# Side-chain changes in a nanobody against a THAP4-like β-barrel protein

A surface that mixes exposed nonpolar groups with charges of both signs poses a chemical problem: a binder must cover the former without stranding the latter away from water. The target here, a THAP4-like heme-binding β-barrel domain-containing protein from Bacteroidota, presented such a surface across several loops and strands.

Target sequence: MKRLQGIHKAHIPNPALNELGKLVGQWTTASTHPAVPNKVLAGKSSFEWIEGGAFLKWYLEVEEEGFPVGIGIFGSDDATGELFMLYFDERKISRKYEVSVNGNVVKWWRNVSGFSQRYSWTIKGDGNTILGKGELCEDGETWGKDLDQTFTRVK

Starting nanobody (VHH): AVQLQASGGGFVQPGGSLRLSCAASGFTLIFYGVGWFRQAPGKEREFVSAIDDVDDSTYYADSVKGRFTISRDNSKNTVYLQMNSLRAEDTATYYCARSYGGIILVPDNEGYYDVWGQGTQVTVSS

All structures and binding outcomes were computational estimates, and none was measured. Residues are numbered sequentially along each chain, not by an antibody scheme. Each trial changed the running best, initially the starting nanobody.

## 1. I103E

Binder Ile103, in CDR3, lay against target Arg91 and Ile93. The predicted interface for I103E was worse than that of the running best. The variant could not be placed reliably, so any cost of burying a carboxylate remained conjecture.

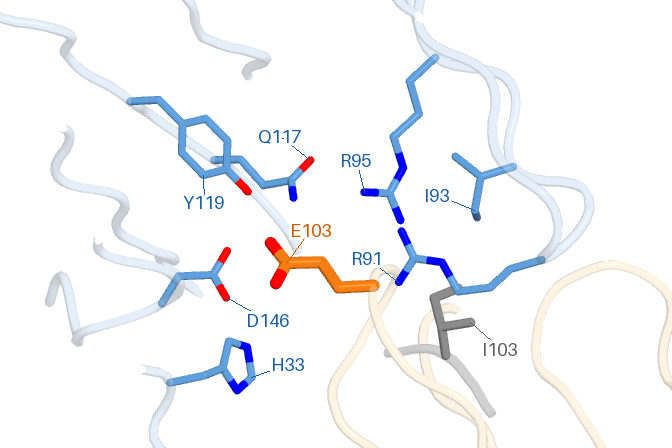
I103E overlaid on the earlier pose near target Arg91 and Ile93, with the old side chain gray, the new one orange and target residues blue. Each close-up shows one of several predicted models, with close polar atoms joined by dashes; only those that persist from model to model count as bonds in the text.

## 2. I104K

Binder Ile104, in CDR3, had no persistent target contact. I104K was predicted to be an improvement and was carried forward. Lys104 formed a salt bridge with target Glu90, packed against Gly66 and Arg91, and made a main-chain hydrogen bond with Gly66. Lysine probably suited this site because its methylene groups could pack while its amine reached the acid.

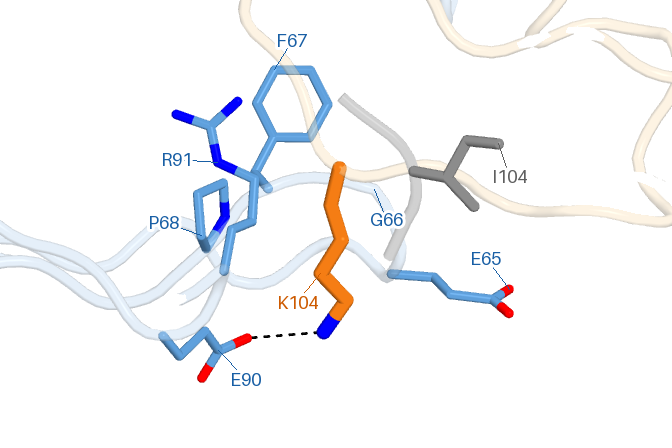
I104K beside target Gly66, Glu90 and Arg91.

## 3. G102D/V106W

In CDR3, the Gly102 backbone hydrogen-bonded to target Arg91, and Val106 rested on target Glu65. Modelled binding was far looser than for the running best. No dependable pose emerged, and the effects of added charge and added bulk could not be separated.

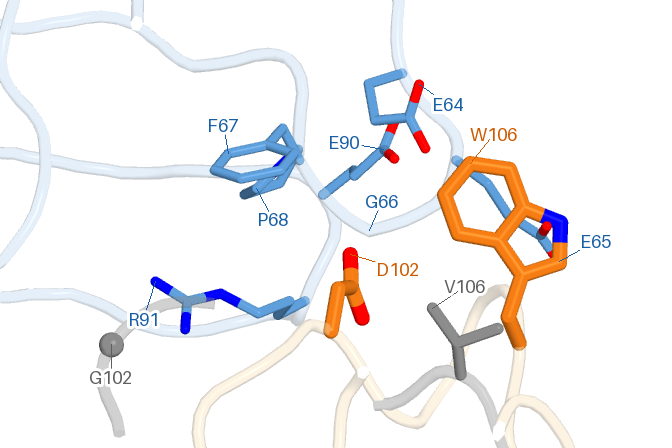
G102D/V106W overlaid on the earlier pose near target Glu65, Glu90 and Arg91.

## 4. I30R/S99I

Neither binder Ile30 (CDR1) nor Ser99 (CDR3) touched the target consistently. The computed interface was better, and both changes were kept. The new residues also lacked steady contacts, although binder Tyr112 gained packing on target Glu64 and a hydrogen bond to the Gly66 backbone. An indirect effect on loop shape was possible, but neither change could be credited alone.

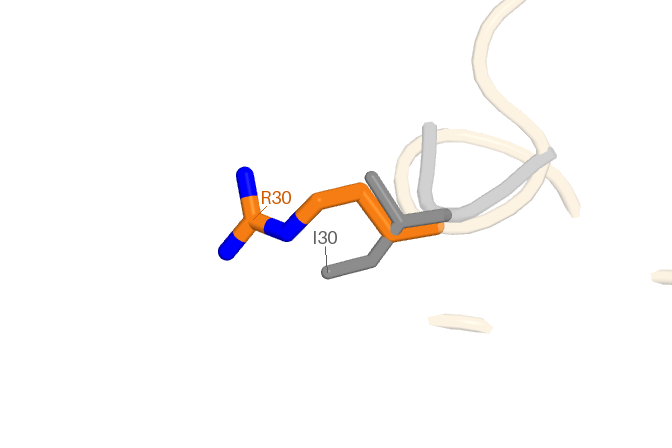
I30R, with no target residue close enough to be drawn.

## 5. G101S/K104I

Binder Gly101, in CDR3, grazed target His33, Phe115, Leu136 and Asp146, while Lys104 paired with target Glu90. The changes were predicted to be a setback. Ser101 contacted His33 and Phe115, and Ile104 packed broadly, including on target Phe67 and Pro68. This packing apparently did not repay the lost salt bridge and hydrogen bonds.

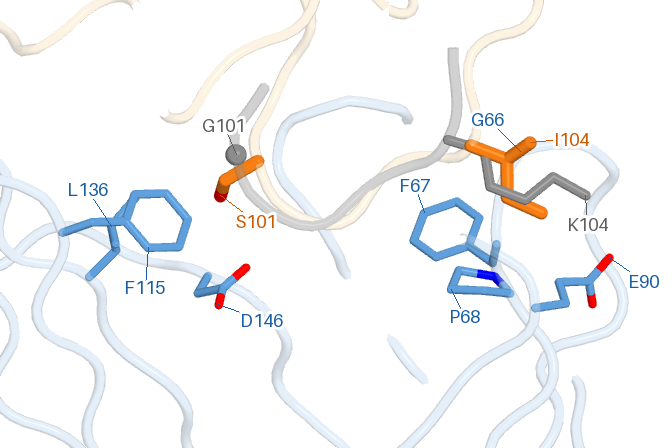
G101S/K104I among target Phe67, Pro68, Glu90 and Phe115.

## 6. F31Y/R98Y

Binder Phe31 (CDR1) covered target Val112, Gly114 and Phe115, and Arg98 (CDR3) formed a salt bridge with target Glu138. Binding was expected to be much weaker than for the running best. The complex was too uncertain to assign contacts. Loss of the charge pair was a plausible cause, though the added hydroxyl at position 31 may have contributed.

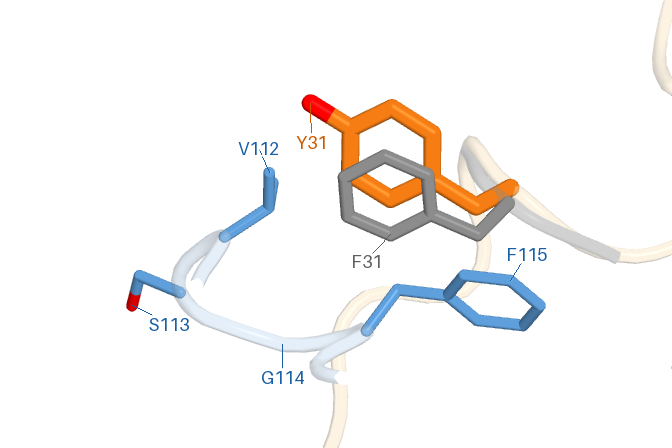
F31Y overlaid on the earlier pose near target Val112, Gly114 and Phe115.

## 7. F31G/Y32R

In CDR1, Phe31 and Tyr32 both packed against target Phe115, and Tyr32 hydrogen-bonded to target Glu138. The predicted interface was far worse. Gly31 held no steady contact, while Arg32 formed a salt bridge with Glu138, which also lay near the like-charged binder Asp114. A new ion pair seemed a poor substitute for two aromatic rings.

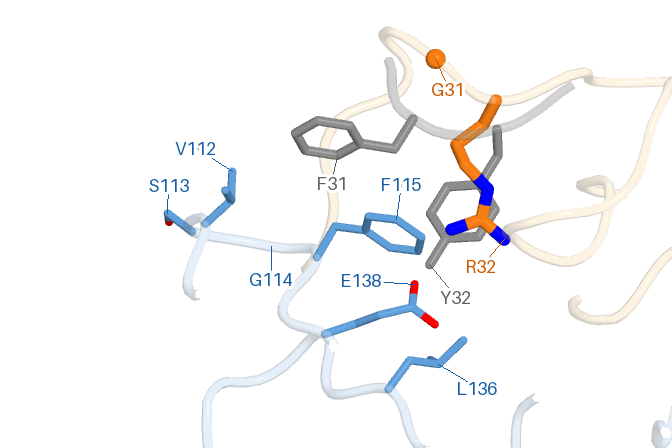
F31G/Y32R beside target Val112, Phe115 and Glu138.

## 8. G101A/K104L

Binder Gly101 lightly touched target Phe115, while Lys104 bonded to target Glu90 and the Glu65 backbone. The pair was computed to be a step backward. Ala101 packed against Phe115, and Leu104 against target Gly66, Pro68, Glu90 and Arg91. As in trial 5, losing the amine probably mattered, but both trials also replaced Gly101.

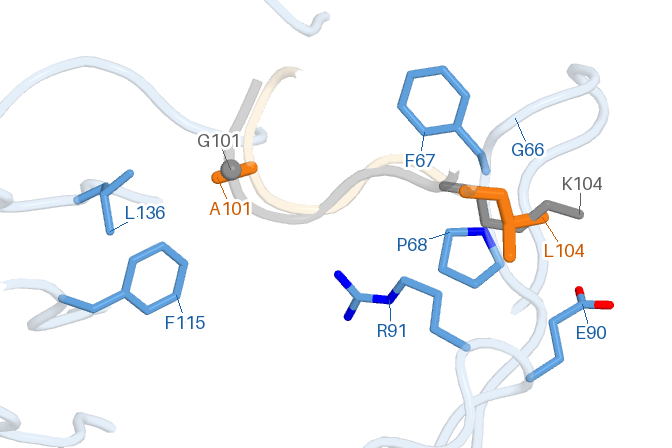
G101A/K104L among target Gly66, Pro68, Glu90 and Phe115.

## 9. V54E/K104W

Binder Val54, in CDR2, leaned on target Lys92, and Lys104 supplied the salt bridge to target Glu90. Modelled binding was far looser than for the running best. Glu54 touched target Ile93 without forming an ion pair. Trp104 kept the main-chain bond to target Gly66 but lost Glu90, and binder Tyr100 and Tyr112 each lost a hydrogen bond, although Tyr112 found another. The bulky indole may have disturbed CDR3.

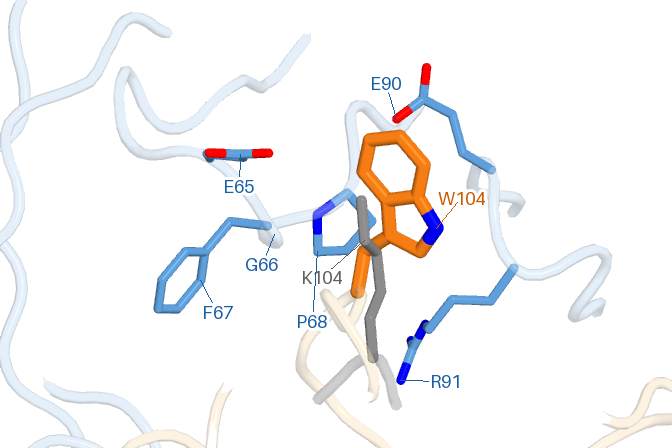
K104W beside target Gly66, Pro68, Glu90 and Arg91.

## 10. Y32M/I103T

Binder Tyr32 engaged target Phe115 and Glu138, while Ile103 now sat against target Phe67. The computed interface was worse than that of the running best. Met32 touched both former partners without the hydrogen bond, and Thr103 still met Phe67. Either the missing phenol or the smaller nonpolar surface at position 103 could have been responsible.

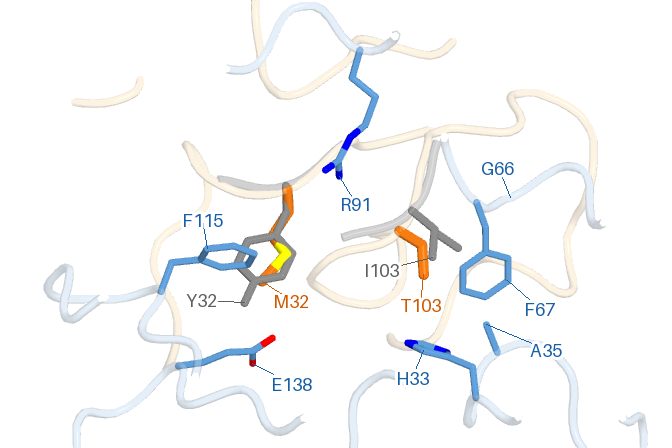
Y32M/I103T near target Phe67, Phe115 and Glu138.

## 11. F31L/G111R

Binder Phe31 spanned target Val112, Gly114 and Phe115, and Gly111, in CDR3, skimmed target Ala35. F31L/G111R was predicted to be a setback. Arg111 gained a salt bridge with target Glu64, but Leu31 retained only Gly114. Again, an added ion pair apparently failed to offset lost aromatic packing.

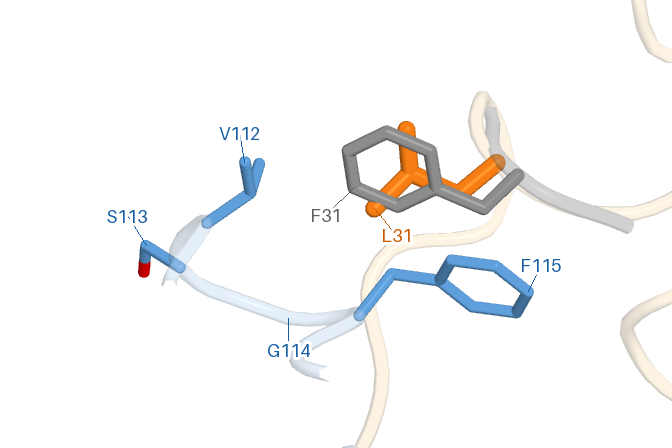
F31L beside target Val112, Gly114 and Phe115.

## 12. G102N/K104I

Binder Gly102 bonded through its backbone to target Arg91, and Lys104 held target Gly66 and Glu90. Predicted binding was weaker than for the running best. Asn102 hydrogen-bonded to target Arg95, Gln117, Tyr119 and Asp146, whereas Ile104 only brushed Gly66 and Arg91. The lost lysine contacts may have outweighed the new polar network.

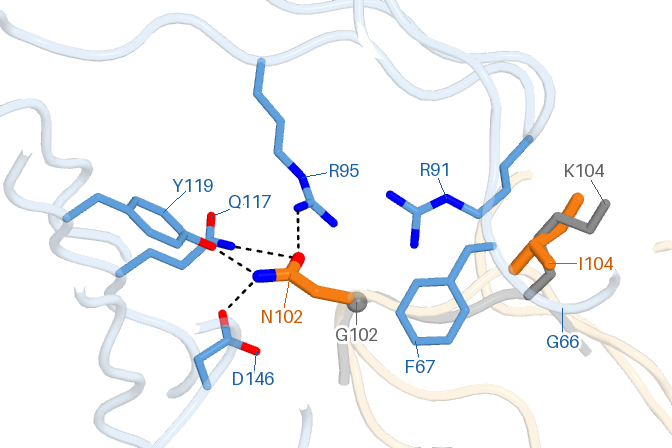
G102N/K104I among target Gly66, Arg91, Arg95 and Asp146.

## 13. F31H/Y32N

Binder Phe31 and Tyr32 shared target Phe115, and also reached Val112 and Glu138, respectively. The modelled interface was worse. His31 kept Gly114 and Phe115 and bonded to the target Ser113 backbone, but lost Val112, while Asn32 scarcely reached Glu138. Smaller polar residues probably covered this patch less well.

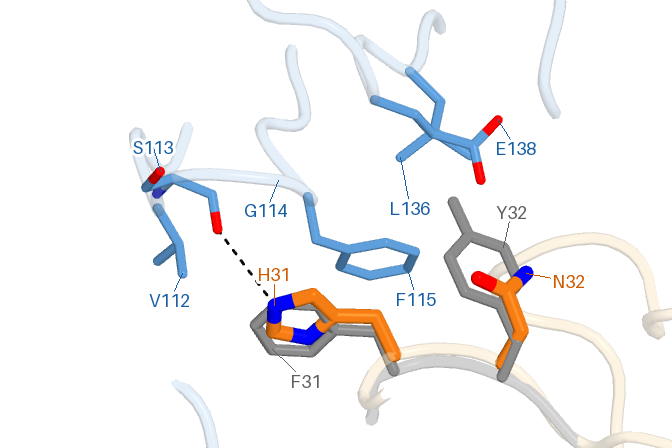
F31H/Y32N near target Ser113, Phe115 and Glu138.

## 14. I103H

Binder Ile103 rested against target Phe67. I103H was predicted to be a large setback. His103 packed against target Gly66 and Phe67, and the hydrogen bond from binder Tyr100 moved from the backbone of target Pro34 to that of Lys145. These contacts did not explain the size of the loss, though desolvating an imidazole may have been costly.

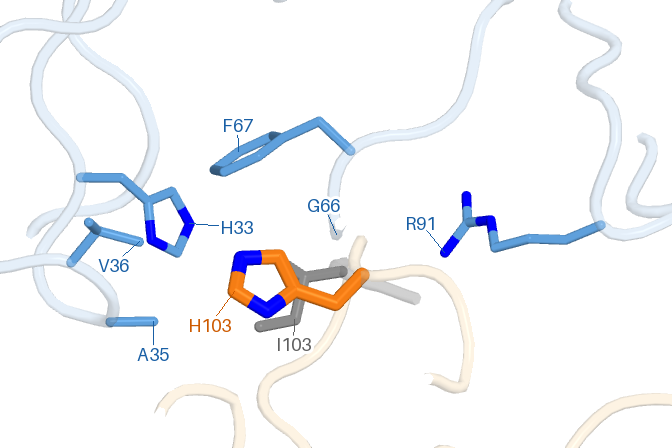
I103H beside target His33, Gly66 and Phe67.

## 15. V54A/G102N

Binder Val54 touched target Lys92, and the Gly102 backbone bonded to target Arg91. Binding was computed to be tighter, and the variant became the running best. Ala54 made only glancing contacts, while Asn102 hydrogen-bonded to target Arg95 and Asp146 and packed against Phe115. An amide can both accept and donate hydrogen bonds, which plausibly suited these opposite charges. Unlike trial 12, this variant kept Lys104, although neither new change was tested alone.

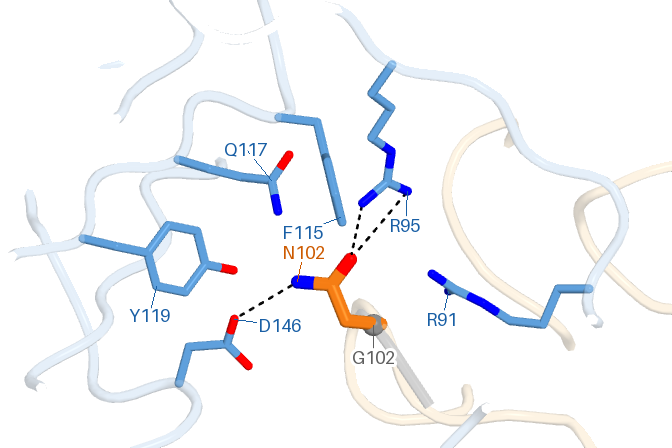
G102N among target Arg95, Phe115 and Asp146.

## 16. R98I/Y112G

In CDR3, Arg98 paired with target Glu138, while Tyr112 packed against and hydrogen-bonded to target Glu64 and Gly66. The predicted interface was far worse than that of the running best. No trustworthy placement was obtained, perhaps because two separate anchors had been removed together.

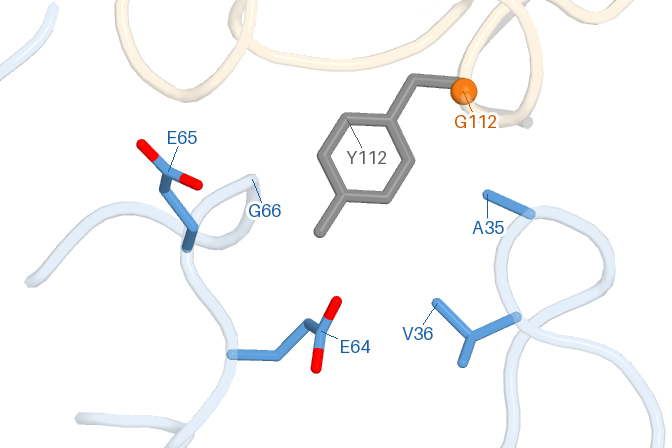
Y112G overlaid on the earlier pose near target Glu64 and Gly66.

## 17. N102Y/G111L

Binder Asn102 linked target Arg95 and Asp146, and Gly111 grazed target Ala35. The changes were expected to be a major setback. Tyr102 packed against target His33 and bonded through its backbone to Arg91, while Leu111 still hardly met Ala35. Loss of the amide's hydrogen bonds was a likely cause, although replacing glycine may also have strained the loop.

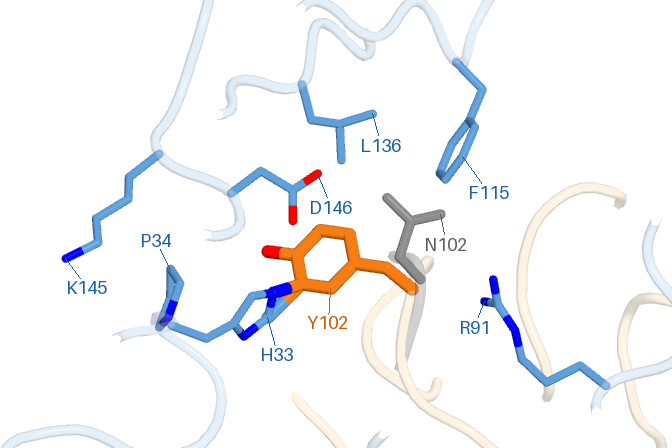
N102Y near target His33, Arg91 and Asp146.

## 18. A54G/Y112E

Binder Ala54 brushed target Arg91 and Ile93, and Tyr112 held target Glu64 and Gly66. Modelled binding was far looser than for the running best. The pose was unresolved, but exchanging a phenol for a carboxylate beside target Glu64 and Glu65 plausibly cost packing and added repulsion.

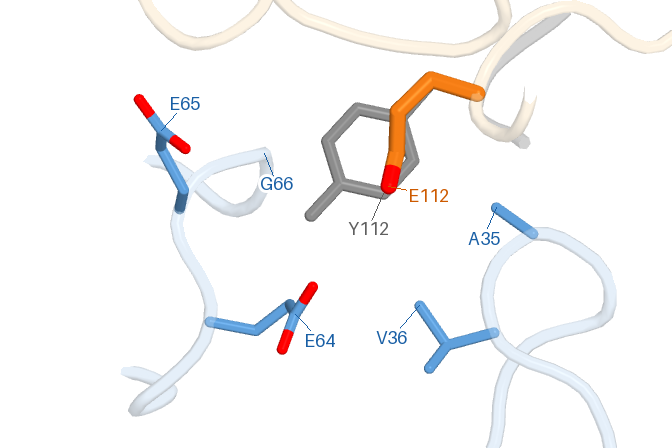
Y112E overlaid on the earlier pose near target Glu64, Glu65 and Gly66.

## What the target asks of a binder

The best design came from trial 15 and carried I30R/V54A/S99I/G102N/I104K. Its interface was modelled with confidence and predicted to be far better than the starting one.

Final sequence: AVQLQASGGGFVQPGGSLRLSCAASGFTLRFYGVGWFRQAPGKEREFVSAIDDADDSTYYADSVKGRFTISRDNSKNTVYLQMNSLRAEDTATYYCARIYGNIKLVPDNEGYYDVWGQGTQVTVSS

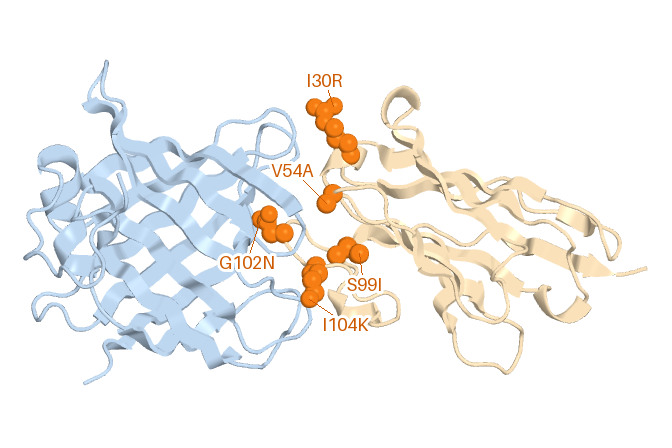
The final complex, with the target pale blue, the binder pale orange and side chains that differ from the start as orange spheres.

The predictions favored aromatic Phe31 and Tyr32 over target Phe115, Tyr100 along target His33 to Ala35, and nonpolar Ile103 against target Phe67. Around this packing they favored matched polar partners: Lys104 for target Glu90, Arg98 for Glu138, Asn102 for Arg95 and Asp146, and Tyr112 for Glu64 and Gly66. Binder Asp55 also paired with target Lys92, although, like Tyr100, it was never varied.

The predictions disfavored polar or charged residues at binder position 103, hydrophobic replacements for Lys104, smaller residues at 31 and 32, and acids at 102 or 112. Most of these preferences were inferred from paired changes, and only Lys104 and Ile103 had support from single ones. New salt bridges did not rescue variants that gave up aromatic packing.